Side-chain changes in an antibody Fv designed against a colicin D immunity domain protein

The target is a colicin D immunity protein domain-containing protein from Nocardiaceae: MTKHQISVEAMLSQYRELIEAFVQEEISADDFETNFIRIFTNDKSQMPGSEFIILENLFFDVGDYVSDPVLRDSPEDLSGEQLRERAAVTYSKLFGLE

The starting Fv is: VH: EVQLVESGGGLVQPGGSLRLSCAASGFTLSNYWMSWVRQAPGKGLEWVSVILQLDVTYYADSVKGRFTISRHNSKNTLYLQMNSLRAEDTAVYYCARFRRHFDVWGQGTTVTVSS VL: DIVMTQSPSFLSASVGDRVTITCRASQGDDERFAWYQQKPGKAPKLLIYAASTLQSGVPSRFSGSGSGTEFTLTISSLQPEDFATYYCQQAYRYEDVTFGQGTKLEIK

In silico complex, binder last:
Amino acid sequence: MTKHQISVEAMLSQYRELIEAFVQEEISADDFETNFIRIFTNDKSQMPGSEFIILENLFFDVGDYVSDPVLRDSPEDLSGEQLRERAAVTYSKLFGLE
Amino acid sequence: EVQLVESGGGLVQPGGSLRLSCAASGFTLSNYWMSWVRQAPGKGLEWVSVILQLDVTYYADSVKGRFTISRHNSKNTLYLQMNSLRAEDTAVYYCARFRRHFDVWGQGTTVTVSS
Amino acid sequence: DIVMTQSPSFLSASVGDRVTITCRASQGDDERFAWYQQKPGKAPKLLIYAASTLQSGVPSRFSGSGSGTEFTLTISSLQPEDFATYYCQQAYRYEDVTFGQGTKLEIK
């Protein structure tokens, strides 16, 4: 395993459990939002590359999440269920079949 | 009907302070990432700052430590507090709504830093 | 950091011409790539987002193409109202939003 591959795996390992718990409905969308934002914005180990782009796209999906259904004012706003669907796609891309 | 209107620009001396406001209408400001983007006379567009959910904020290096982005959700208003102003901060300041791109812009407010 | 290289910086063309503007972005994703038009004294206006999607209300003579690191804005038949400055924009990380230097399009 190359030094680059080890660094990418170290970065991704910080998110795997959180994303998996959200996908498996073990935590709420609000809890996922809070924890993912805190981890992602404080992560000093982020590595440029395709894996980071995939992870970053989920971060932008969190930006589309609107917790209160009454406040949703755009078809692009995500519900908690829609955000979970996005997280499942991300999990598959980063941690799925080899 | 979706609008952003900036205010609070003006002439200020170097080292001075100024607070910009951006009133949003037709949408809930807290649903979006909100940014300030500036344009110096005759120059291009320069991203300045963004505010995310949970009031997470980020700044361009050129303004870090001097500018503070904030918002008041019940007033549906975004703010930029500018301290320790320099001549190079002279620009038109736009507030803009961000979702991977800037789809709504205000008309801008002019800040001139000159002795 | 995103390295953005927009070319040309200046373009002179006649009404009816087909014009192209190119932008290279060292990092980012197609979903976060956009083109803006700015007329003197006015705010920028979104033309194209997600590299190739036309914003509502933008004339169909505008189109975006490209992917990865190289993107192109095309105006198929230049109109008098298209004389403006054009900017590309890429986002890499929420904190690294970078605009191209601009292309000033003037009437020949």

Numbering is sequential along each chain. Binder residues carry the prefix VH or VL, and residues without a prefix belong to the target. The site is mostly helical, with a hydrophobic surface formed by I37, F40, F52, I53, F59 and F60. It is also rich in acids: E33, E56, D61 and D64 lie in helices, and D73, E76 and D77 in a loop. All structures and outcomes described here are computed predictions, untested by experiment. Each round alters the best design so far, called the parent sequence.

1. The first round combines VH Y32->E in CDR-H1 with VL Y92->H and VL R93->S in CDR-L3. Initially VH Y32 hydrogen-bonds to D73, VL Y92 rests against F52 and I53, and VL R93 contacts Q46, F52 and E56. The variant ranks lower and is dropped. All three replacements merely graze the target, and polar contacts gained in CDR-H3 do not appear to compensate. Uncovering F52 and bringing a carboxylate toward an acidic loop are both plausible costs.

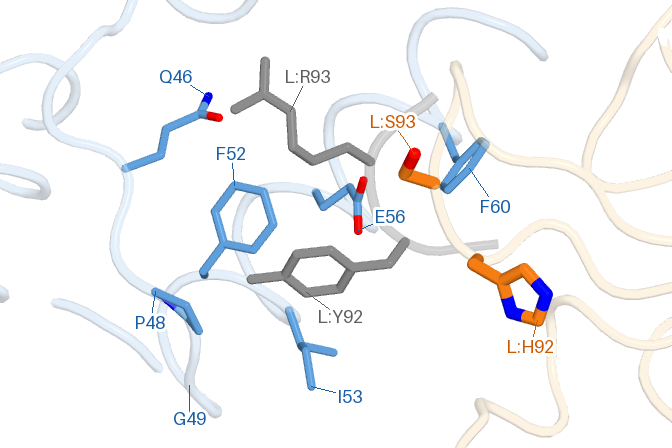
VL R93->S and VL Y92->H near Q46, F52, I53 and E56, with old side chains in gray, new ones in orange and target residues in blue. These views use one predicted model apiece and draw its polar contacts as dashes; the text goes by what most predictions agree on, which may be fewer bonds.

2. VH T28->G and VH Y32->F alter two residues that hydrogen-bond to D73, the former through backbone, while VH R99->A alters a CDR-H3 arginine paired with D64 and D77. This design ranks far lower than the parent sequence. The glycine has no lasting contact, the phenylalanine lies against V66 and D77, and the alanine hardly reaches the target. The loss of two salt bridges is a likely cause, although the changes are not tested separately.

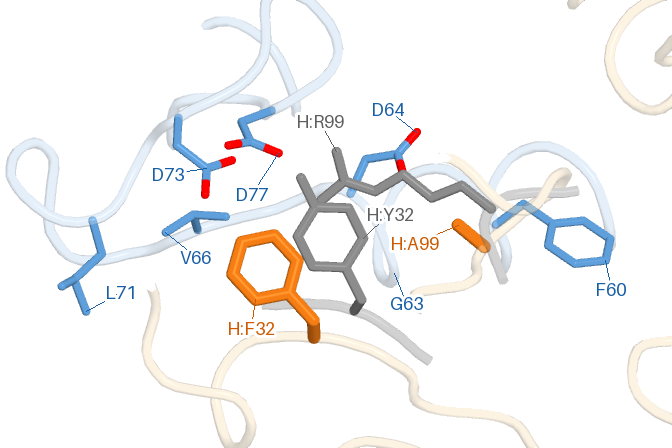
VH R99->A and VH Y32->F, with target residues D64, V66, D73 and D77.

3. The single change VH Q53->K falls in CDR-H2, where the glutamine touches I37 and hydrogen-bonds to E33 and the backbone of V62. The result ranks higher and becomes the parent sequence. Lysine forms a salt bridge with E33, meets G63 and hydrogen-bonds to the backbones of V62 and Y65, while VH Y32 switches its hydrogen bond from D73 to D77. An ammonium group probably suits this spot because it can serve a carboxylate and several carbonyls at once.

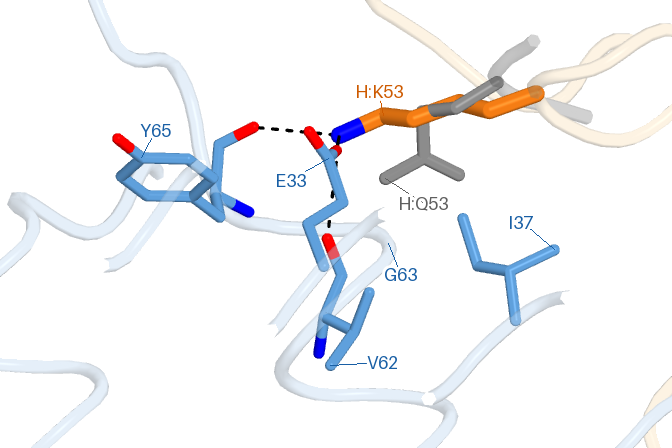
VH Q53->K, with target residues E33, I37, V62, G63 and Y65.

4. VH R100->M replaces a CDR-H3 arginine that lies on F60, pairs with D61 and D64 and hydrogen-bonds to the N57 backbone, while sitting near the like-charged R86. The design ranks far lower. Methionine retains only the F60 contact, and neighbouring VH R99 no longer packs against D64. The polar interactions seem to be worth much more than any relief from repulsion by R86.

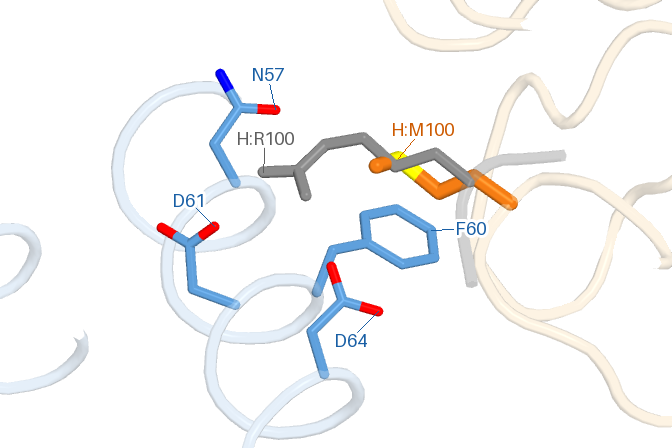
VH R100->M beside N57, F60, D61 and D64 of the target.

5. At the base of CDR-H3, VH D103->N neutralises an aspartate that sits close to the negative charge of E76. The variant ranks far lower and is discarded. Asparagine only brushes E76, VH R99 loses its packing against D64, and VL Y92 gains contact with I53, none of which readily explains so large a drop. The aspartate may help to hold the loop in shape, as it often does in antibodies.

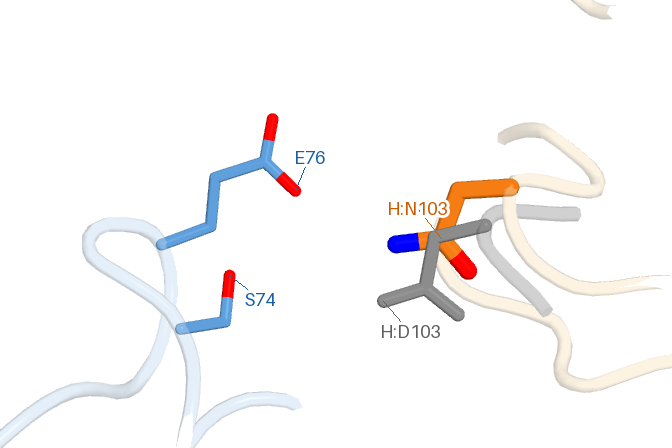
VH D103->N near target residues S74 and E76.

6. This round brings together VH V56->I, VH F98->Q and VL Y94->F. The valine touches T41, the phenylalanine touches F60, and the tyrosine sits among F40, F59 and F60 with a backbone hydrogen bond to E56. The combination ranks higher, and all three changes are carried forward. VH I56 and VL F94 keep their predecessors' contacts, VH Q98 has no steady partner, and VH K53 adds a hydrogen bond to the G63 backbone. A better hydrophobic fit is possible, but no one change can be credited.

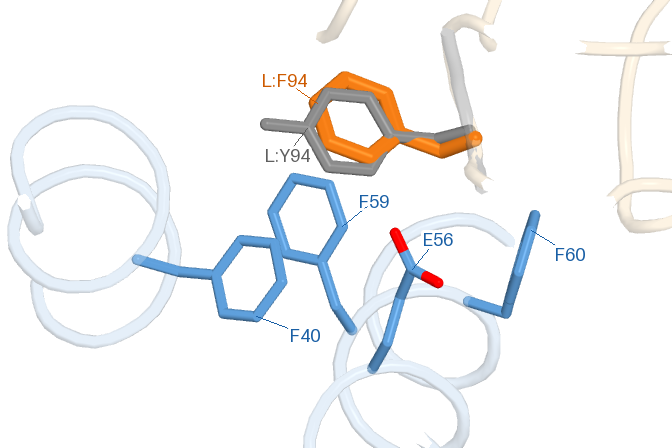
VL Y94->F among target residues F40, E56, F59 and F60.

7. In CDR-L1, VL E31->Q removes the charge from a residue in marginal contact with N57. The ranking is essentially unchanged, and the parent sequence is kept. Glutamine is just as peripheral, which suggests that charge matters little here despite the acidity of the site.

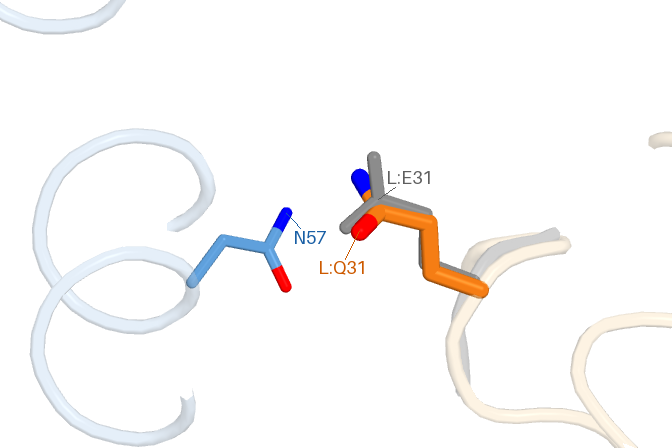
VL E31->Q next to target residue N57.

8. VH L52->I exchanges the CDR-H2 leucine lying against F59 for its isomer. The two designs rank about equally, so leucine stays. Isoleucine makes the same contact, and the target's ring apparently accepts either pattern of branching.

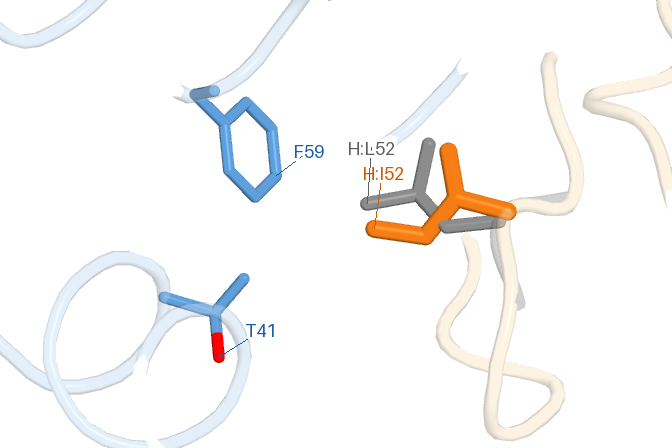
VH L52->I, with target residues T41 and F59.

9. VH G26->P and VH N31->F are made together with VH R99->F. The glycine skims D73 and the asparagine skims the region around V66 and L71, whereas the arginine forms salt bridges with D64, E76 and D77. The variant ranks lower. VH P26 has no stable contact, VH F31 settles against V66 and L71, and VH F99 still lies along D64 and E76 but cannot pair with them. The added hydrophobic contact probably fails to repay the lost salt bridges.

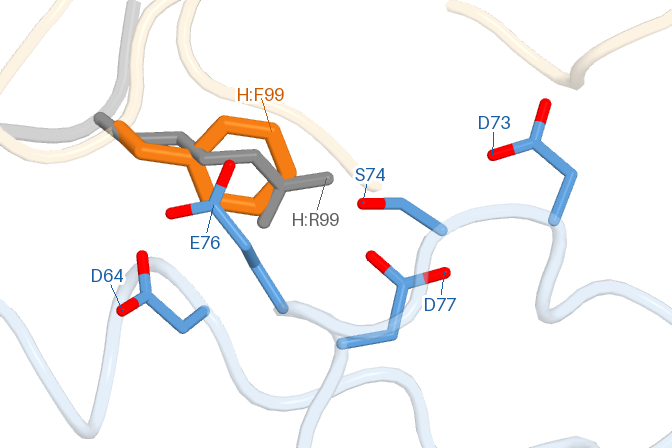
VH R99->F among target residues D64, E76 and D77.

10. The next changes are VH Y32->R, VH D55->G and VL Y92->F. VH Y32 rests on V66 and hydrogen-bonds to D77, VH D55 has no regular partner, and VL Y92 now only grazes P48 and E56. The design ranks level with the parent sequence and is not adopted. Arginine pairs with D73 and D77 and bonds to the L71 backbone, while the other two positions remain marginal. The new salt bridges may simply offset the lost aromatic packing.

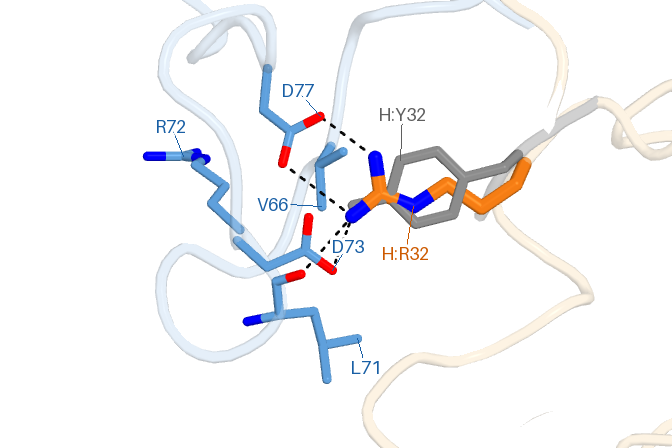
VH Y32->R, with target residues V66, L71, D73 and D77.

11. VH T28->I and VH D55->G accompany VL F94->V. The threonine lightly touches L71, the aspartate makes no steady contact, and the phenylalanine meets F40, F59 and F60. The rank hardly moves, leaving the parent sequence in place. Isoleucine packs against L71, while valine keeps F59 and the backbone hydrogen bond to E56 but gives up the other two rings. Either the gain and loss balance, or both are small.

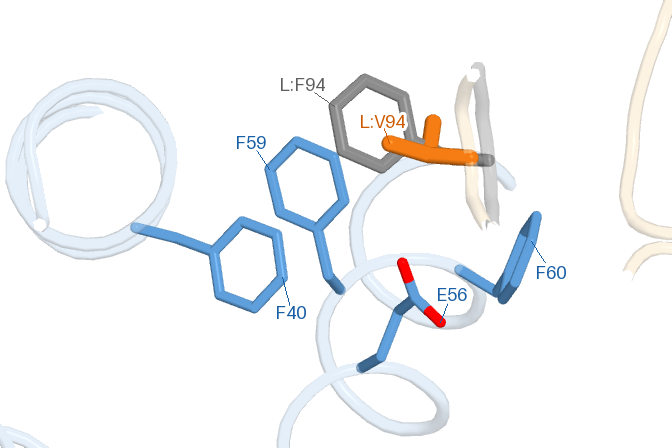
VL F94->V facing target residues F40, E56, F59 and F60.

12. VH R100->K puts a different basic side chain at the position that engages N57, F60, D61 and D64. It ranks about the same, and arginine is retained. Lysine lies against N57 and F60 and keeps the salt bridge to D61, though not the one to D64. Set beside the methionine of round 4, this points to positive charge as the main requirement.

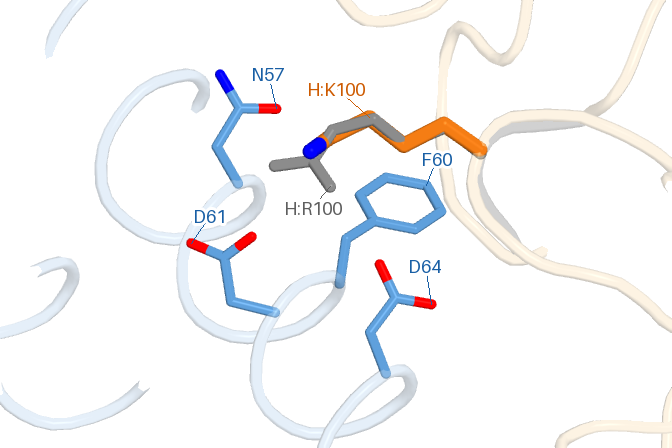
VH R100->K, with target residues N57, F60, D61 and D64.

13. VH R100->K is now combined with VH Y32->D and VL F94->Y. In the parent sequence the arginine pairs with D61 and D64, the tyrosine contacts V66 and D77, and the phenylalanine touches F40, F59 and F60. This set ranks far lower. VH D32 places its charge close to D77, VH K100 keeps only its F60 contact, VL Y94 loses F60, and VH R99 packs less closely. Since lysine alone is tolerated, repulsion at VH D32 is a likely contributor, although reversing one of the round 6 changes may also matter.

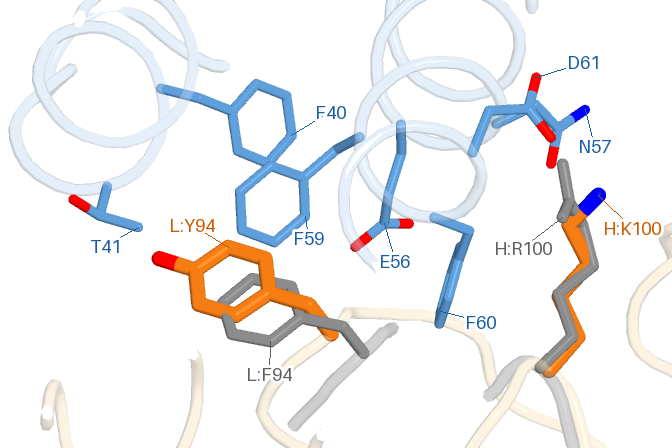
VL F94->Y and VH R100->K near target residues F40, E56, F59, F60 and D61.

14. VH W33->S, VH R97->Y and VL R93->K affect three different loops. The tryptophan covers F59, F60 and G63, VH R97 pairs with D73, and VL R93 lies on F52 while pairing with E56. The resulting design ranks far lower. Serine makes no steady contact, tyrosine only grazes S74, and lysine keeps F52 without the salt bridge. Losing a broad aromatic contact and two ion pairs probably accounts for the fall, in unknown shares.

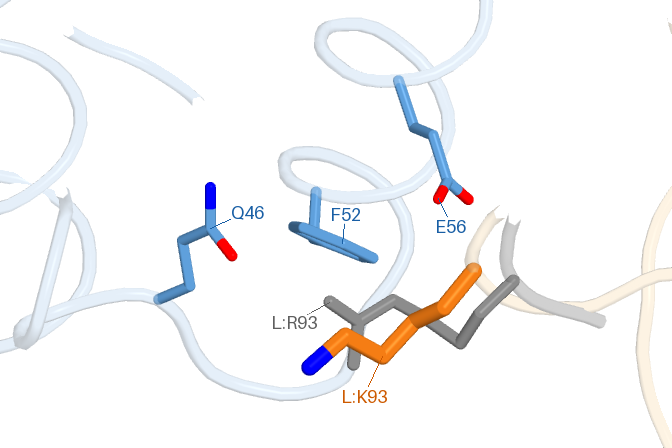
VL R93->K, with target residues Q46, F52 and E56.

15. VL F94->V is made on its own, shrinking the side chain that meets F40, F59 and F60. There is no clear difference in rank, and phenylalanine stays. As in round 11, valine preserves the F59 contact and the backbone hydrogen bond to E56. These appear to be sufficient, so the position need not be aromatic.

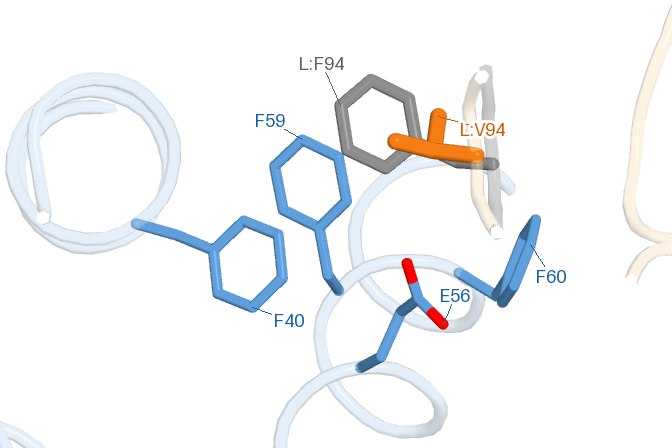
VL F94->V beside F40, E56, F59 and F60 of the target.

16. This round joins VH N31->W, VH L52->R and VL D29->N. Beforehand, the asparagine sits loosely by V66 and L71, the leucine contacts F59, and the aspartate contacts I53. The variant ranks lower than the parent sequence. Tryptophan spreads over V66, S67 and L71, arginine remains against F59, and VL N29 barely reaches I53. A charge beside a hydrophobic ring may be costly, as may the loosened I53 contact, but the effects cannot be separated.

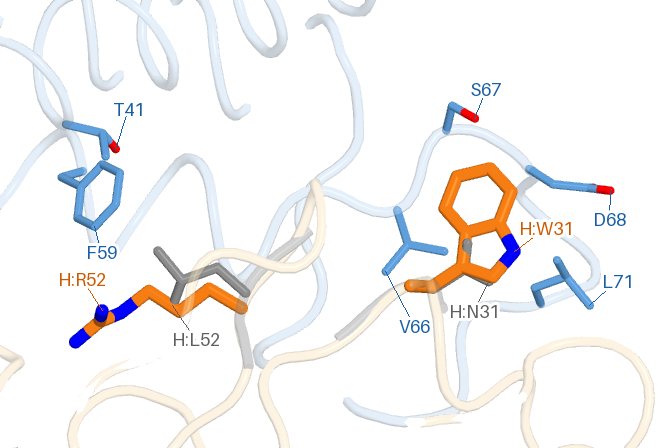
VH N31->W and VH L52->R, with target residues F59, V66, S67 and L71.

17. VH L54->F enlarges a CDR-H2 residue that rests on I37. The design ranks on a par with the parent sequence, which is kept. The ring holds on to I37 and extends to E33, where contact with a charged side chain presumably adds little.

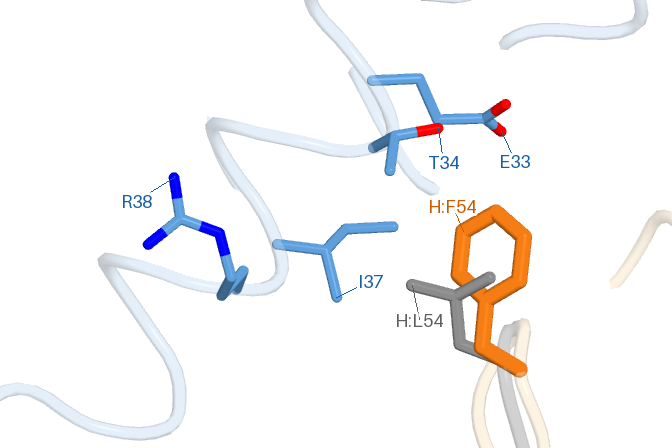
VH L54->F near target residues E33, T34, I37 and R38.

The best design overall is the one from round 6, carrying VH Q53->K, VH V56->I, VH F98->Q and VL Y94->F. It ranks far higher than the starting Fv, and its interface is predicted with confidence.

Its sequence is: VH: EVQLVESGGGLVQPGGSLRLSCAASGFTLSNYWMSWVRQAPGKGLEWVSVILKLDITYYADSVKGRFTISRHNSKNTLYLQMNSLRAEDTAVYYCARQRRHFDVWGQGTTVTVSS VL: DIVMTQSPSFLSASVGDRVTITCRASQGDDERFAWYQQKPGKAPKLLIYAASTLQSGVPSRFSGSGSGTEFTLTISSLQPEDFATYYCQQAYRFEDVTFGQGTKLEIK

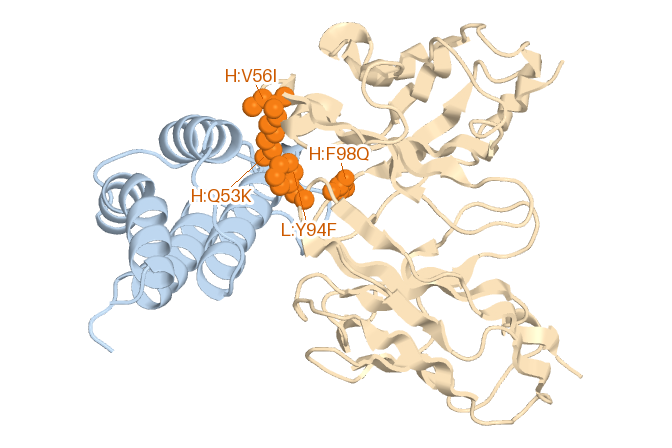
The whole final complex, with the target in pale blue, the binder in pale orange and the side chains that differ from the start as orange spheres.

The predictions favor a binder that meets this target's acids with well-placed positive charges. VH K53, which reaches E33 and the nearby backbone, is the only improvement traced to a single change. VH position 100 calls for arginine or lysine near D61. VH R99 facing D64, E76 and D77, VH R97 facing D73 and VL R93 facing E56 also seem worth keeping, although that evidence comes from combined changes. VL R32 pairs with E56 as well, but is never varied.

Against the hydrophobic surface, the favored designs keep VH W33 over F59 and F60 and use nonpolar side chains whose exact shape matters less: leucine or isoleucine at VH 52, leucine or phenylalanine at VH 54, and phenylalanine or valine at VL 94. VH 32 accommodates tyrosine or arginine, both able to donate a hydrogen bond to D77. The predictions argue against designs that put an acid at VH 32, place a charge at VH 52 or trade the CDR-H3 arginines for uncharged residues. They also caution against neutralising VH D103, even though it sits beside a like charge on the target.